Q: How does a nanobody grip a site where greasy helical side chains lie beside an exposed strand and charged loops? The target is PqqD, a bacterial peptide chaperone in pyrroloquinoline quinone biosynthesis.

Its sequence is: MPVTAAAIPRLHPKARLQRDEVRGREVLLYPEGLVGLNATGAAIVALCDGVRSLADIVATLERRYGASGLERDVAAFLDGLAAKGLVLYGP

The starting nanobody is: EVQLVESGGGLVQPGGSLTLSCAASGSLSSFNNMAWYRQAPGKKRELVAEIISIGIINYMDSVKGRFTISRDNAKNSVYLQMNSLRAEDTAVYYCAADYGKGFYTDLDHWGQGTLVTVSS

A model of the two together, with the target as the first chain:
């Protein structure tokens, strides 16, 4: 299901963000495996706190990086994680 | 098979500048993510700067305003311009790249590293 700007994502309790010290990257670990994230991807996951909406997350990233037009890319990323059961959307 | 080779490292005084280069043996345009990492003796490898496929450039806080990452697909190269160098910038600098989409990375490709020493 496509995520909307008002959706409030949170990381599923089975998943955790961890630094892979050997490769120097962030990984999202879960029982079935891992997903490697660049620093921006890790920042998005860290903002999935069950309080911030998608719109809030996008605004934070756009301000932080001096970027615009990130909503589609962030939404697609979160939907991909949600399809793996790693992100949940709130009410 | 694509190989990454760094160059431009050396000895420089505090306050000085260096430009690091990373040459790719194949088309650089096929990589979605490009980054510079560094590792000082006894320290963990850390991200210095990255360019990701959606156009975001990210810098670690201590280098922001002093370092600039850029890529030149015509020359199959990525660069790190380092200004206002400090002793804590001493490290081996590594170029890294991968085919990860958007916010994903595998960091599949690494150079051999180039040493930067900042000392008076």
């Amino acid at each position: 299901m496509p995520v909307t700007a008002a959706a409030i994502p949170r990381l599923h309790p089975k998943a955790r963000l961890q630094r892979d010290e050997v490769r120097g990257r962030e990984v999202l670990l879960y029982p079935e495996g891992l997903v490697g994230l660049n620093a921006t991807g890790a920042a998005i996951v860290a903002l999935c706190d069950g309080v911030r909406s998608l719109a809030d997350i996008v605004a934070t990233l756009e301000r932080r990086y001096g970027a615009s037009g990130l909503e589609r890319d962030v939404a697609a990323f979160l939907d991909g994680l949600a399809a793996k059961g790693l992100v949940l959307y709130g009410p | 098979e694509v190989q990454l080779v760094e160059s431009g490292g050396g000895l420089v005084q505090p306050g000085g500048s260096l430009t690091l280069s990373c040459a790719a043996s194949g088309s650089l345009s096929s990589f979605n993510n490009m980054a510079w990492y560094r590792q000082a003796p006894g320290k963990k490898r850390e991200l210095v700067a990255e360019i990701i496929s959606i156009g975001i450039i990210n810098y670690m806080d201590s280098v922001k305003g002093r370092f600039t990452i850029s890529r030149d697909n015509a020359k199959n190269s990525v660069y790190l311009q380092m200004n206002s160098l400090r002793a804590e910038d001493t490290a081996v600098y590594y170029c890294a790249a991968d085919y990860g989409k958007g916010f994903y990375t595998d960091l599949d490709h690494w150079g051999q590293g180039t040493l930067v020493t900042v000392s008076s």

A: It has to cover nonpolar surface while giving partners to any polar groups it takes out of water. All structures and binding effects here are computed, and would need experiments to confirm them. Each candidate alters the parent, the best design so far, and numbering is sequential along each chain.

Q: What does F103T do, in the binder's CDR3?

A: Phe103 lies against the target's helical Thr40, Gly41, Ile44, Asp73, Val74 and Phe77, and shares a backbone hydrogen bond with Asn38. The change is predicted to be strongly deleterious. No reliable pose emerges, perhaps because threonine is too small to fill the ring's place.

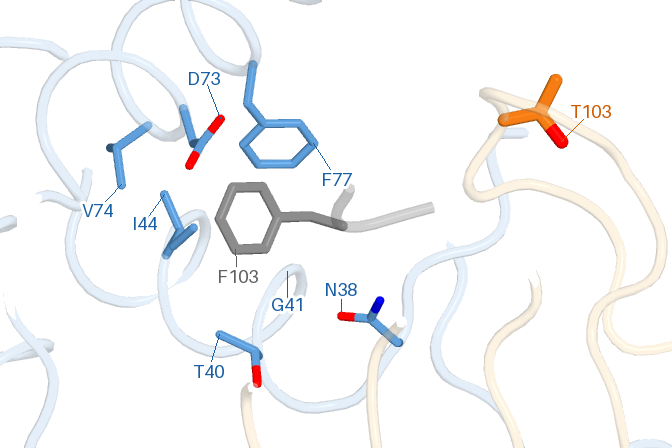
F103T overlaid on the parent's pose, with the old side chain gray, the new one orange, and target residues including Asn38, Ile44 and Phe77 blue. Each close-up shows one of several predicted models, with close polar atoms joined by dashes; only those that persist from model to model count as bonds in the text.

Q: And D108E, further along CDR3?

A: Asp108 only grazes the target's Arg23. This is predicted to be neutral, so the parent stays. Glutamate finds no lasting contact, suggesting that this side chain contributes little.

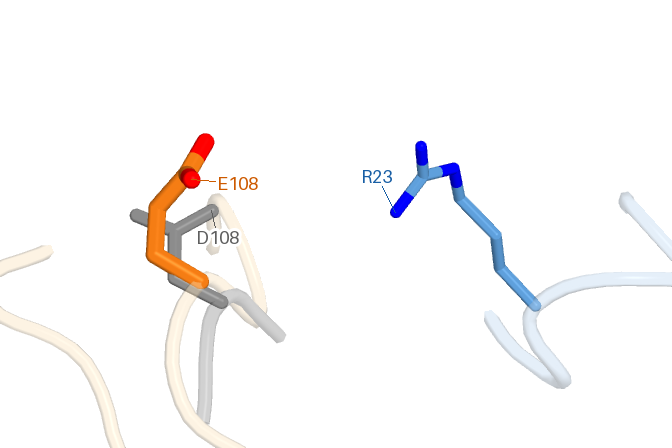
D108E with target Arg23.

Q: What about removing a CDR3 side chain with D106G?

A: Asp106 hydrogen-bonds through its backbone to the target's Arg23. The candidate ranks about the same and is not kept. The glycine backbone bonds to target Arg25 instead, and the binder's Phe103 adds a backbone bond to Asn38, which may offset the loss.

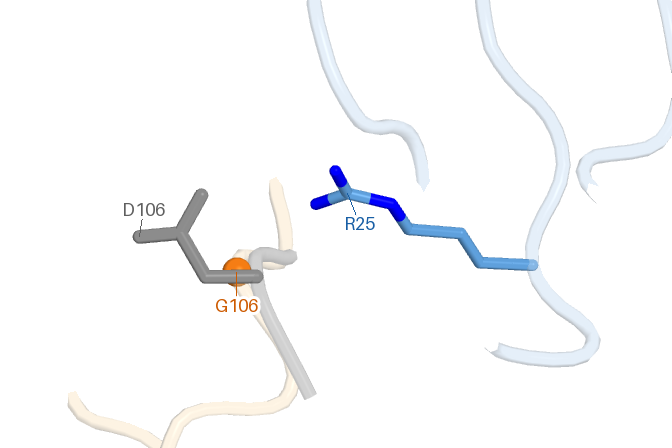
D106G with target Arg25.

Q: Next door, how does T105S fare?

A: Thr105 rests against the target's Leu37 and Asn38, with its backbone bonded to Arg25 and the backbone of Gly36. The modelled interface improves, and this becomes the parent. Serine retains those contacts and adds a backbone bond with Leu37. Losing the methyl branch may let the loop settle more easily along the target's strand.

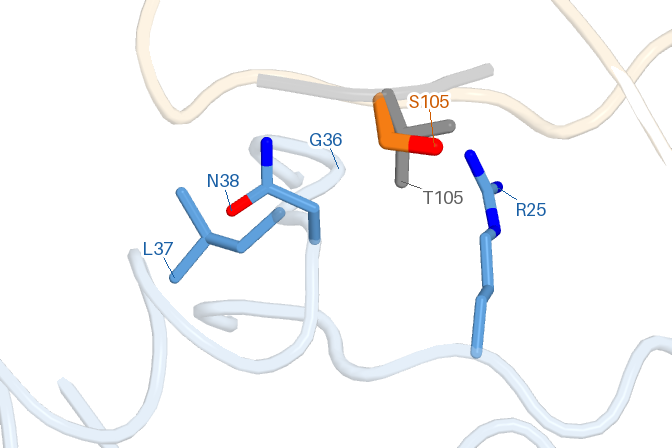
T105S with target Arg25, Gly36, Leu37 and Asn38.

Q: What happens with F103L?

A: The parent's Phe103 still nestles between the target's helices. With leucine, the nanobody is expected to be a much weaker binder. Backbone bonding to target Asn38 and contact with Thr40, Gly41, Ile44 and Phe77 survive, but Asp73 and Val74 are out of reach. Hydrophobicity alone is apparently insufficient.

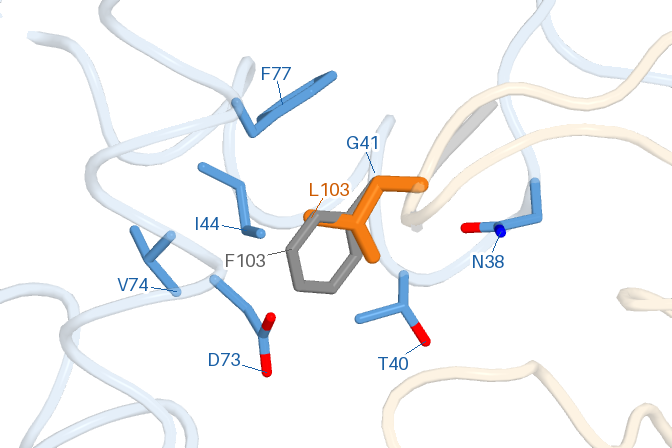
F103L with target residues including Ile44, Asp73, Val74 and Phe77.

Q: And a longer acid, D106E?

A: In this parent, Asp106 just brushes the target's Arg25. The candidate ranks worse. Glutamate holds no steady contact, while the binder's Asn33, Arg45 and Trp110 lose their links to target Asn38, Arg19 and Arg23, respectively. The cost may therefore be indirect.

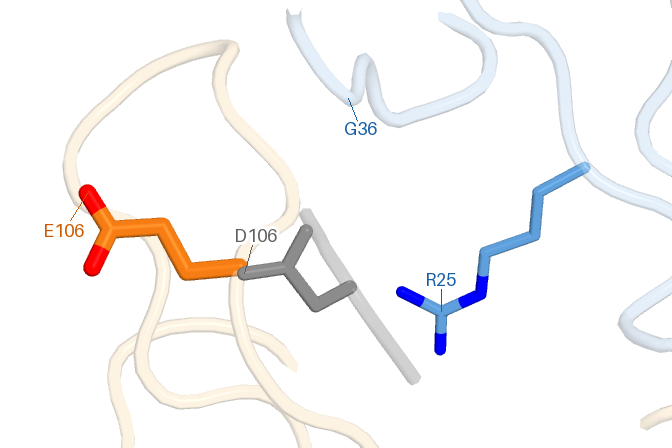
D106E with target Arg25 and Gly36.

Q: How about a different ring, F103H?

A: Phe103 meets the target's nonpolar Ile44, Val74 and Phe77, as well as Thr40 and Asp73. Histidine is predicted to destabilize the complex greatly. It hydrogen-bonds to Thr40 and Asp73 but misses Val74, and the binder's Asn33 and Glu50 lose their bonds to target Asn38 and Thr40. The new bonds probably cannot repay the burial of a smaller, polar ring.

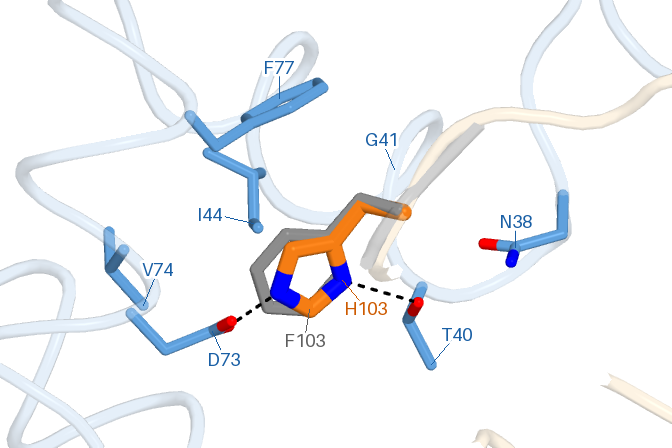
F103H with target residues including Thr40, Asp73 and Val74.

Q: What does histidine do in S105H?

A: Ser105 pairs with the backbone of target Gly36 and Leu37, bonds to Arg25 and touches Asn38. Here the modelled interface deteriorates. Histidine leans against Arg25, Gly36 and Leu37 but keeps only the Gly36 hydrogen bond, and binder Asn33 loses its bond to Asn38. Its bulk likely disturbs the close approach of the chains.

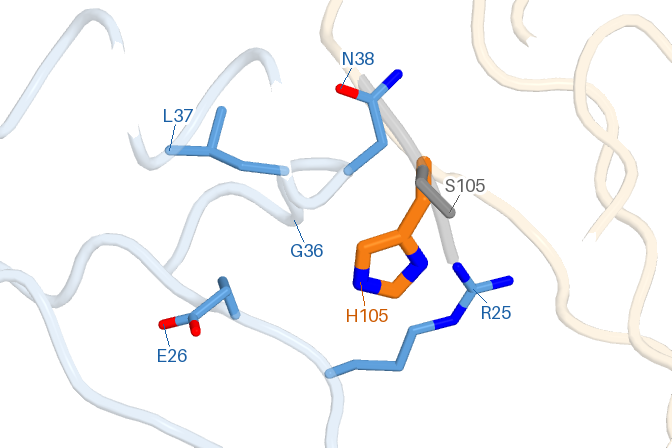
S105H with target Arg25, Glu26, Gly36, Leu37 and Asn38.

Q: Where does F103W land?

A: Phe103 spans the target's pocket from Thr40 and Ile44 to Val74 and Phe77. Tryptophan is predicted to be neutral, so phenylalanine stays. The larger ring reaches all the same residues, suggesting that either aromatic fills the space adequately. Elsewhere, binder Asp106 gains a backbone bond to target Arg25, and binder Ile54 loses contact with Asp73.

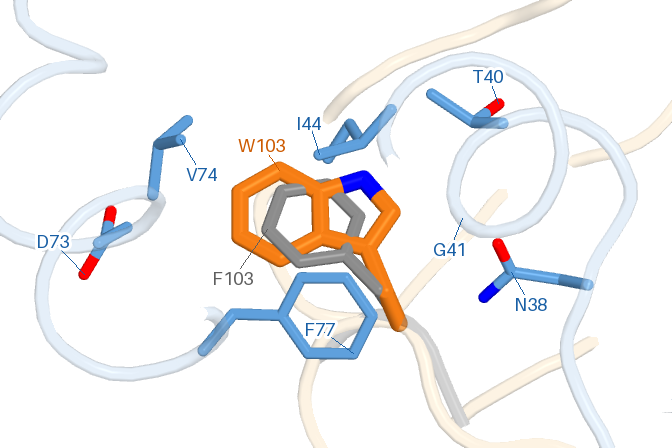
F103W with target residues including Thr40, Ile44, Val74 and Phe77.

Q: Over in CDR1, what comes of N33T?

A: Asn33 hydrogen-bonds to the target's Asn38. The change is predicted to be beneficial, and joins Ser105 in the parent. Threonine keeps that bond while the binder's CDR2 contacts shift. Glu50 gives up its bonds to target Thr40 and meets Asn38, Ile52 leaves Thr40, and Asn58 bonds to Thr40 and touches Ala39. This rearrangement may be responsible, though the mixed gains and losses offer no clear explanation.

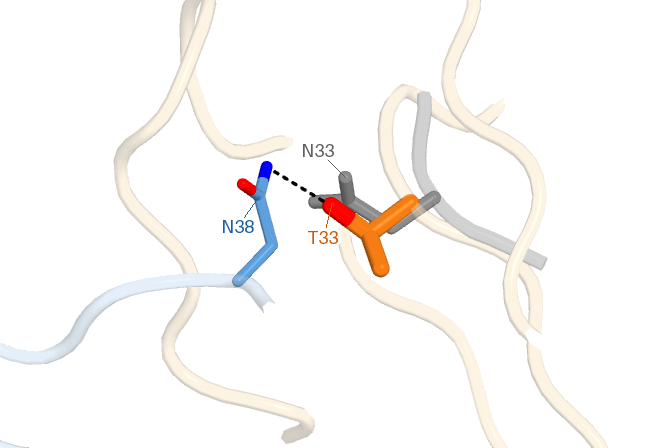
N33T with target Asn38.

Q: Back in CDR3, what about L107P?

A: Leu107 has only a glancing contact with the target's Arg25. The candidate ranks worse. Proline has no persistent partner, although binder Tyr37 and Arg45 now touch target Arg25 and Arg23, and binder Asp98 forms a salt bridge with Arg25. Those gains do not explain the result; proline may restrict the loop unfavorably.

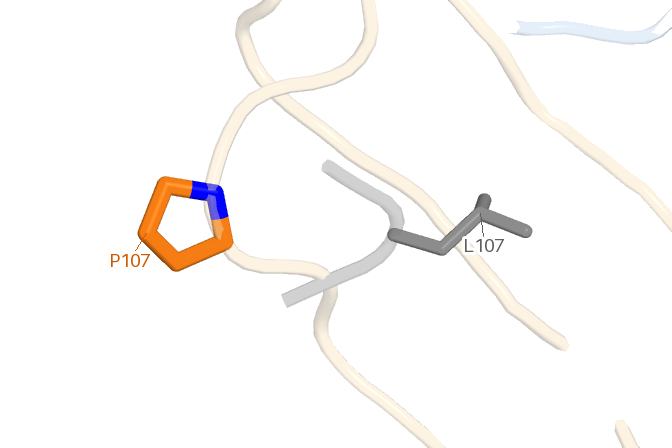
L107P, with the parent overlaid on the new pose and no target residue near enough to draw.

Q: How does S105G compare?

A: Ser105 now bonds through its backbone to target Arg25 and Gly36, and lies against Leu37 and Asn38. Glycine is predicted to be deleterious. It pairs with the Gly36 and Leu37 backbone, and binder Tyr104 gains a backbone bond to Asn38, but serine's packing and Arg25 bond disappear. A small side chain probably supplies both contact and some stiffness.

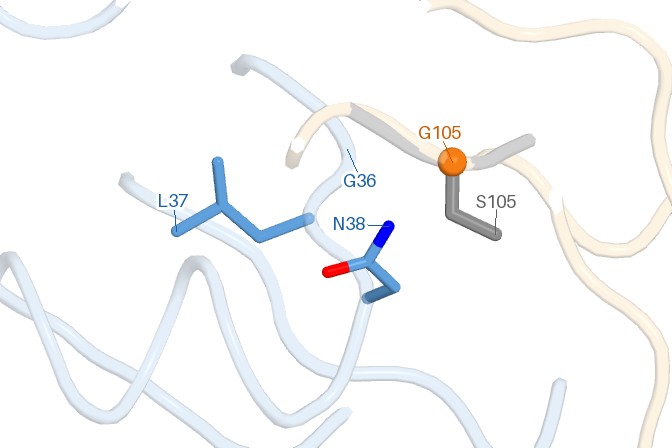
S105G with target Gly36, Leu37 and Asn38.

Q: What is the effect of E50H in CDR2?

A: Glu50 sits against the target's Asn38 and Ala39, bonding to the latter's backbone. This candidate is expected to be a far weaker binder. Histidine touches both residues but bonds to Thr40 instead, while binder Thr33 and Ile52 lose Asn38 and binder Asn58 loses Ala39. A carboxylate plausibly suits the exposed backbone amides at the start of this helix better.

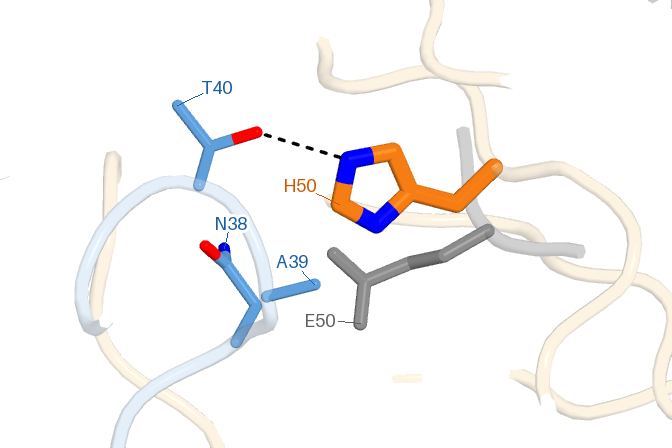
E50H with target Asn38, Ala39 and Thr40.

Q: What does F103L give with Thr33 present?

A: Phe103 has the same helical neighbors as before. Leucine again ranks far worse, and again fails to reach target Asp73 and Val74. Binder Glu50 regains its bonds to Thr40 as Asn58 loses its own, and binder Ile54 meets Asp73, but this apparently cannot compensate for an underfilled pocket.

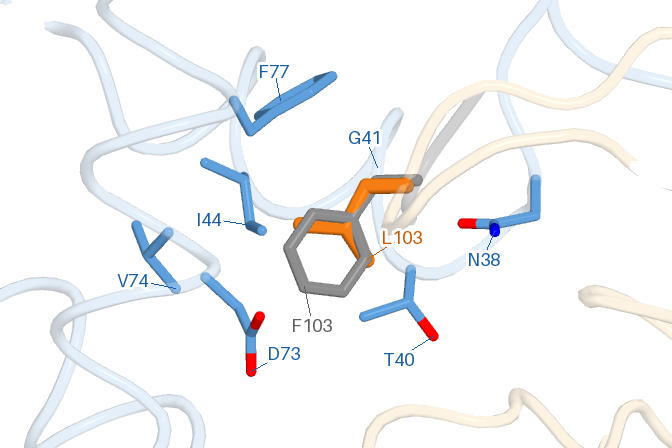
F103L with target residues including Thr40, Asp73 and Val74.

Q: And I54W, in CDR2?

A: Ile54 only skims the target's Leu70 and Asp73. The change is predicted to destabilize the complex. Tryptophan touches the same pair just as lightly, so the contacts leave the penalty unexplained.

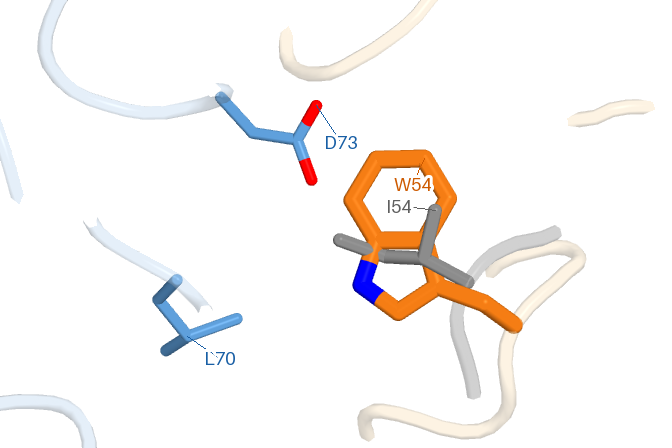
I54W with target Leu70 and Asp73.

Q: How does F103A do?

A: Phe103 combines its backbone bond to target Asn38 with ring contacts across the helices. With alanine, the modelled interface deteriorates sharply. The binder cannot be placed with confidence, presumably because a methyl group leaves most of the pocket empty.

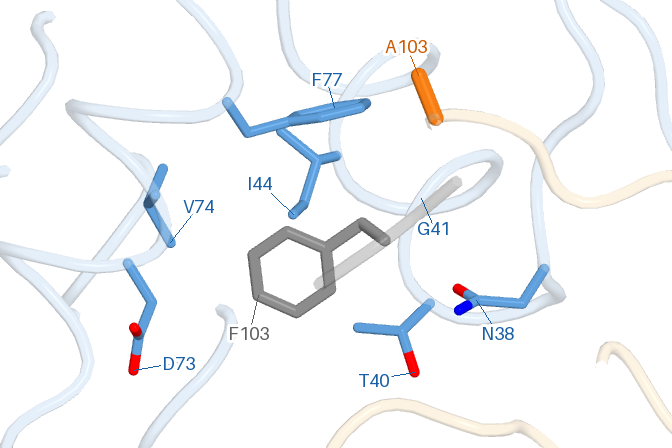
F103A overlaid on the parent's pose, with target residues including Asn38, Ile44 and Phe77.

Q: What about its neighbor, with Y104F?

A: Tyr104 covers the target's Val35, Phe77 and Leu81. The candidate ranks about level with the parent and is not carried forward. Phenylalanine keeps those contacts and adds Leu37, while binder Ile54 meets target Asp73. The hydroxyl seems dispensable on this nonpolar patch.

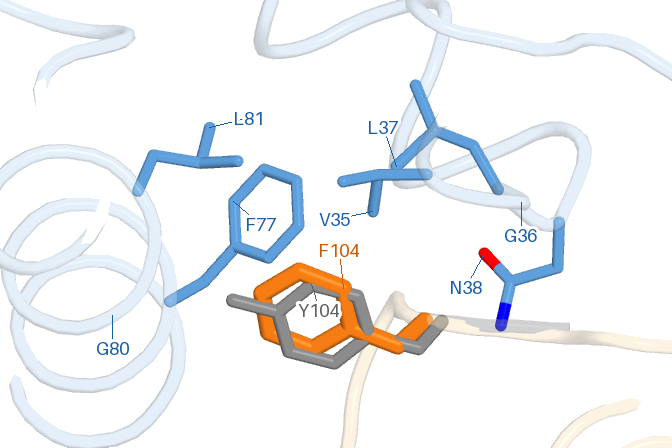
Y104F with target residues including Val35, Leu37, Phe77 and Leu81.

Q: Which design is best overall?

A: The one carrying T105S and N33T, which ranks far better than the start and has a confidently predicted interface.

Its sequence is: EVQLVESGGGLVQPGGSLTLSCAASGSLSSFNTMAWYRQAPGKKRELVAEIISIGIINYMDSVKGRFTISRDNAKNSVYLQMNSLRAEDTAVYYCAADYGKGFYSDLDHWGQGTLVTVSS

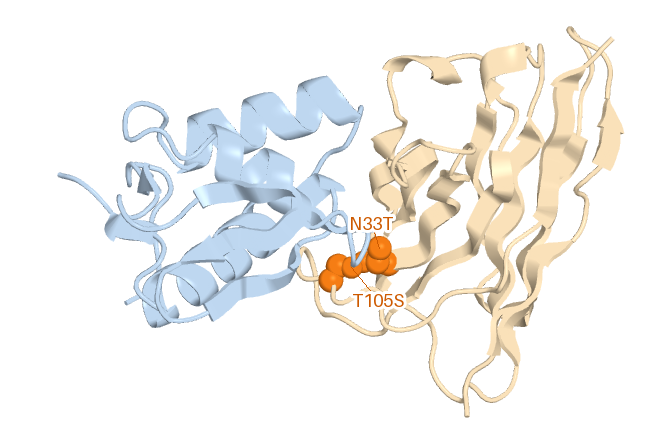
The final complex, with the target pale blue, the binder pale orange, and the side chains from N33T and T105S as orange spheres.

Q: So what does this target want from a binder?

A: The predictions favor a large, nonpolar aromatic at binder position 103, phenylalanine or tryptophan, reaching across the target's helices to Val74. Beside it, tyrosine or phenylalanine suits 104. Serine does best among the residues tried at 105, where the backbone pairs with the target's strand.

Around the target's Asn38, Ala39 and Thr40, they favor a polar network from the binder's Thr33, Glu50 and Asn58. Binder Ile56 also covers target Tyr65 and Leu70, and binder Lys44 forms a salt bridge with Glu21, though neither position is varied here.

They argue most strongly against smaller or polar residues at 103 and histidine at 50, and also against histidine or glycine at 105, glutamate at 106, proline at 107 and tryptophan at 54.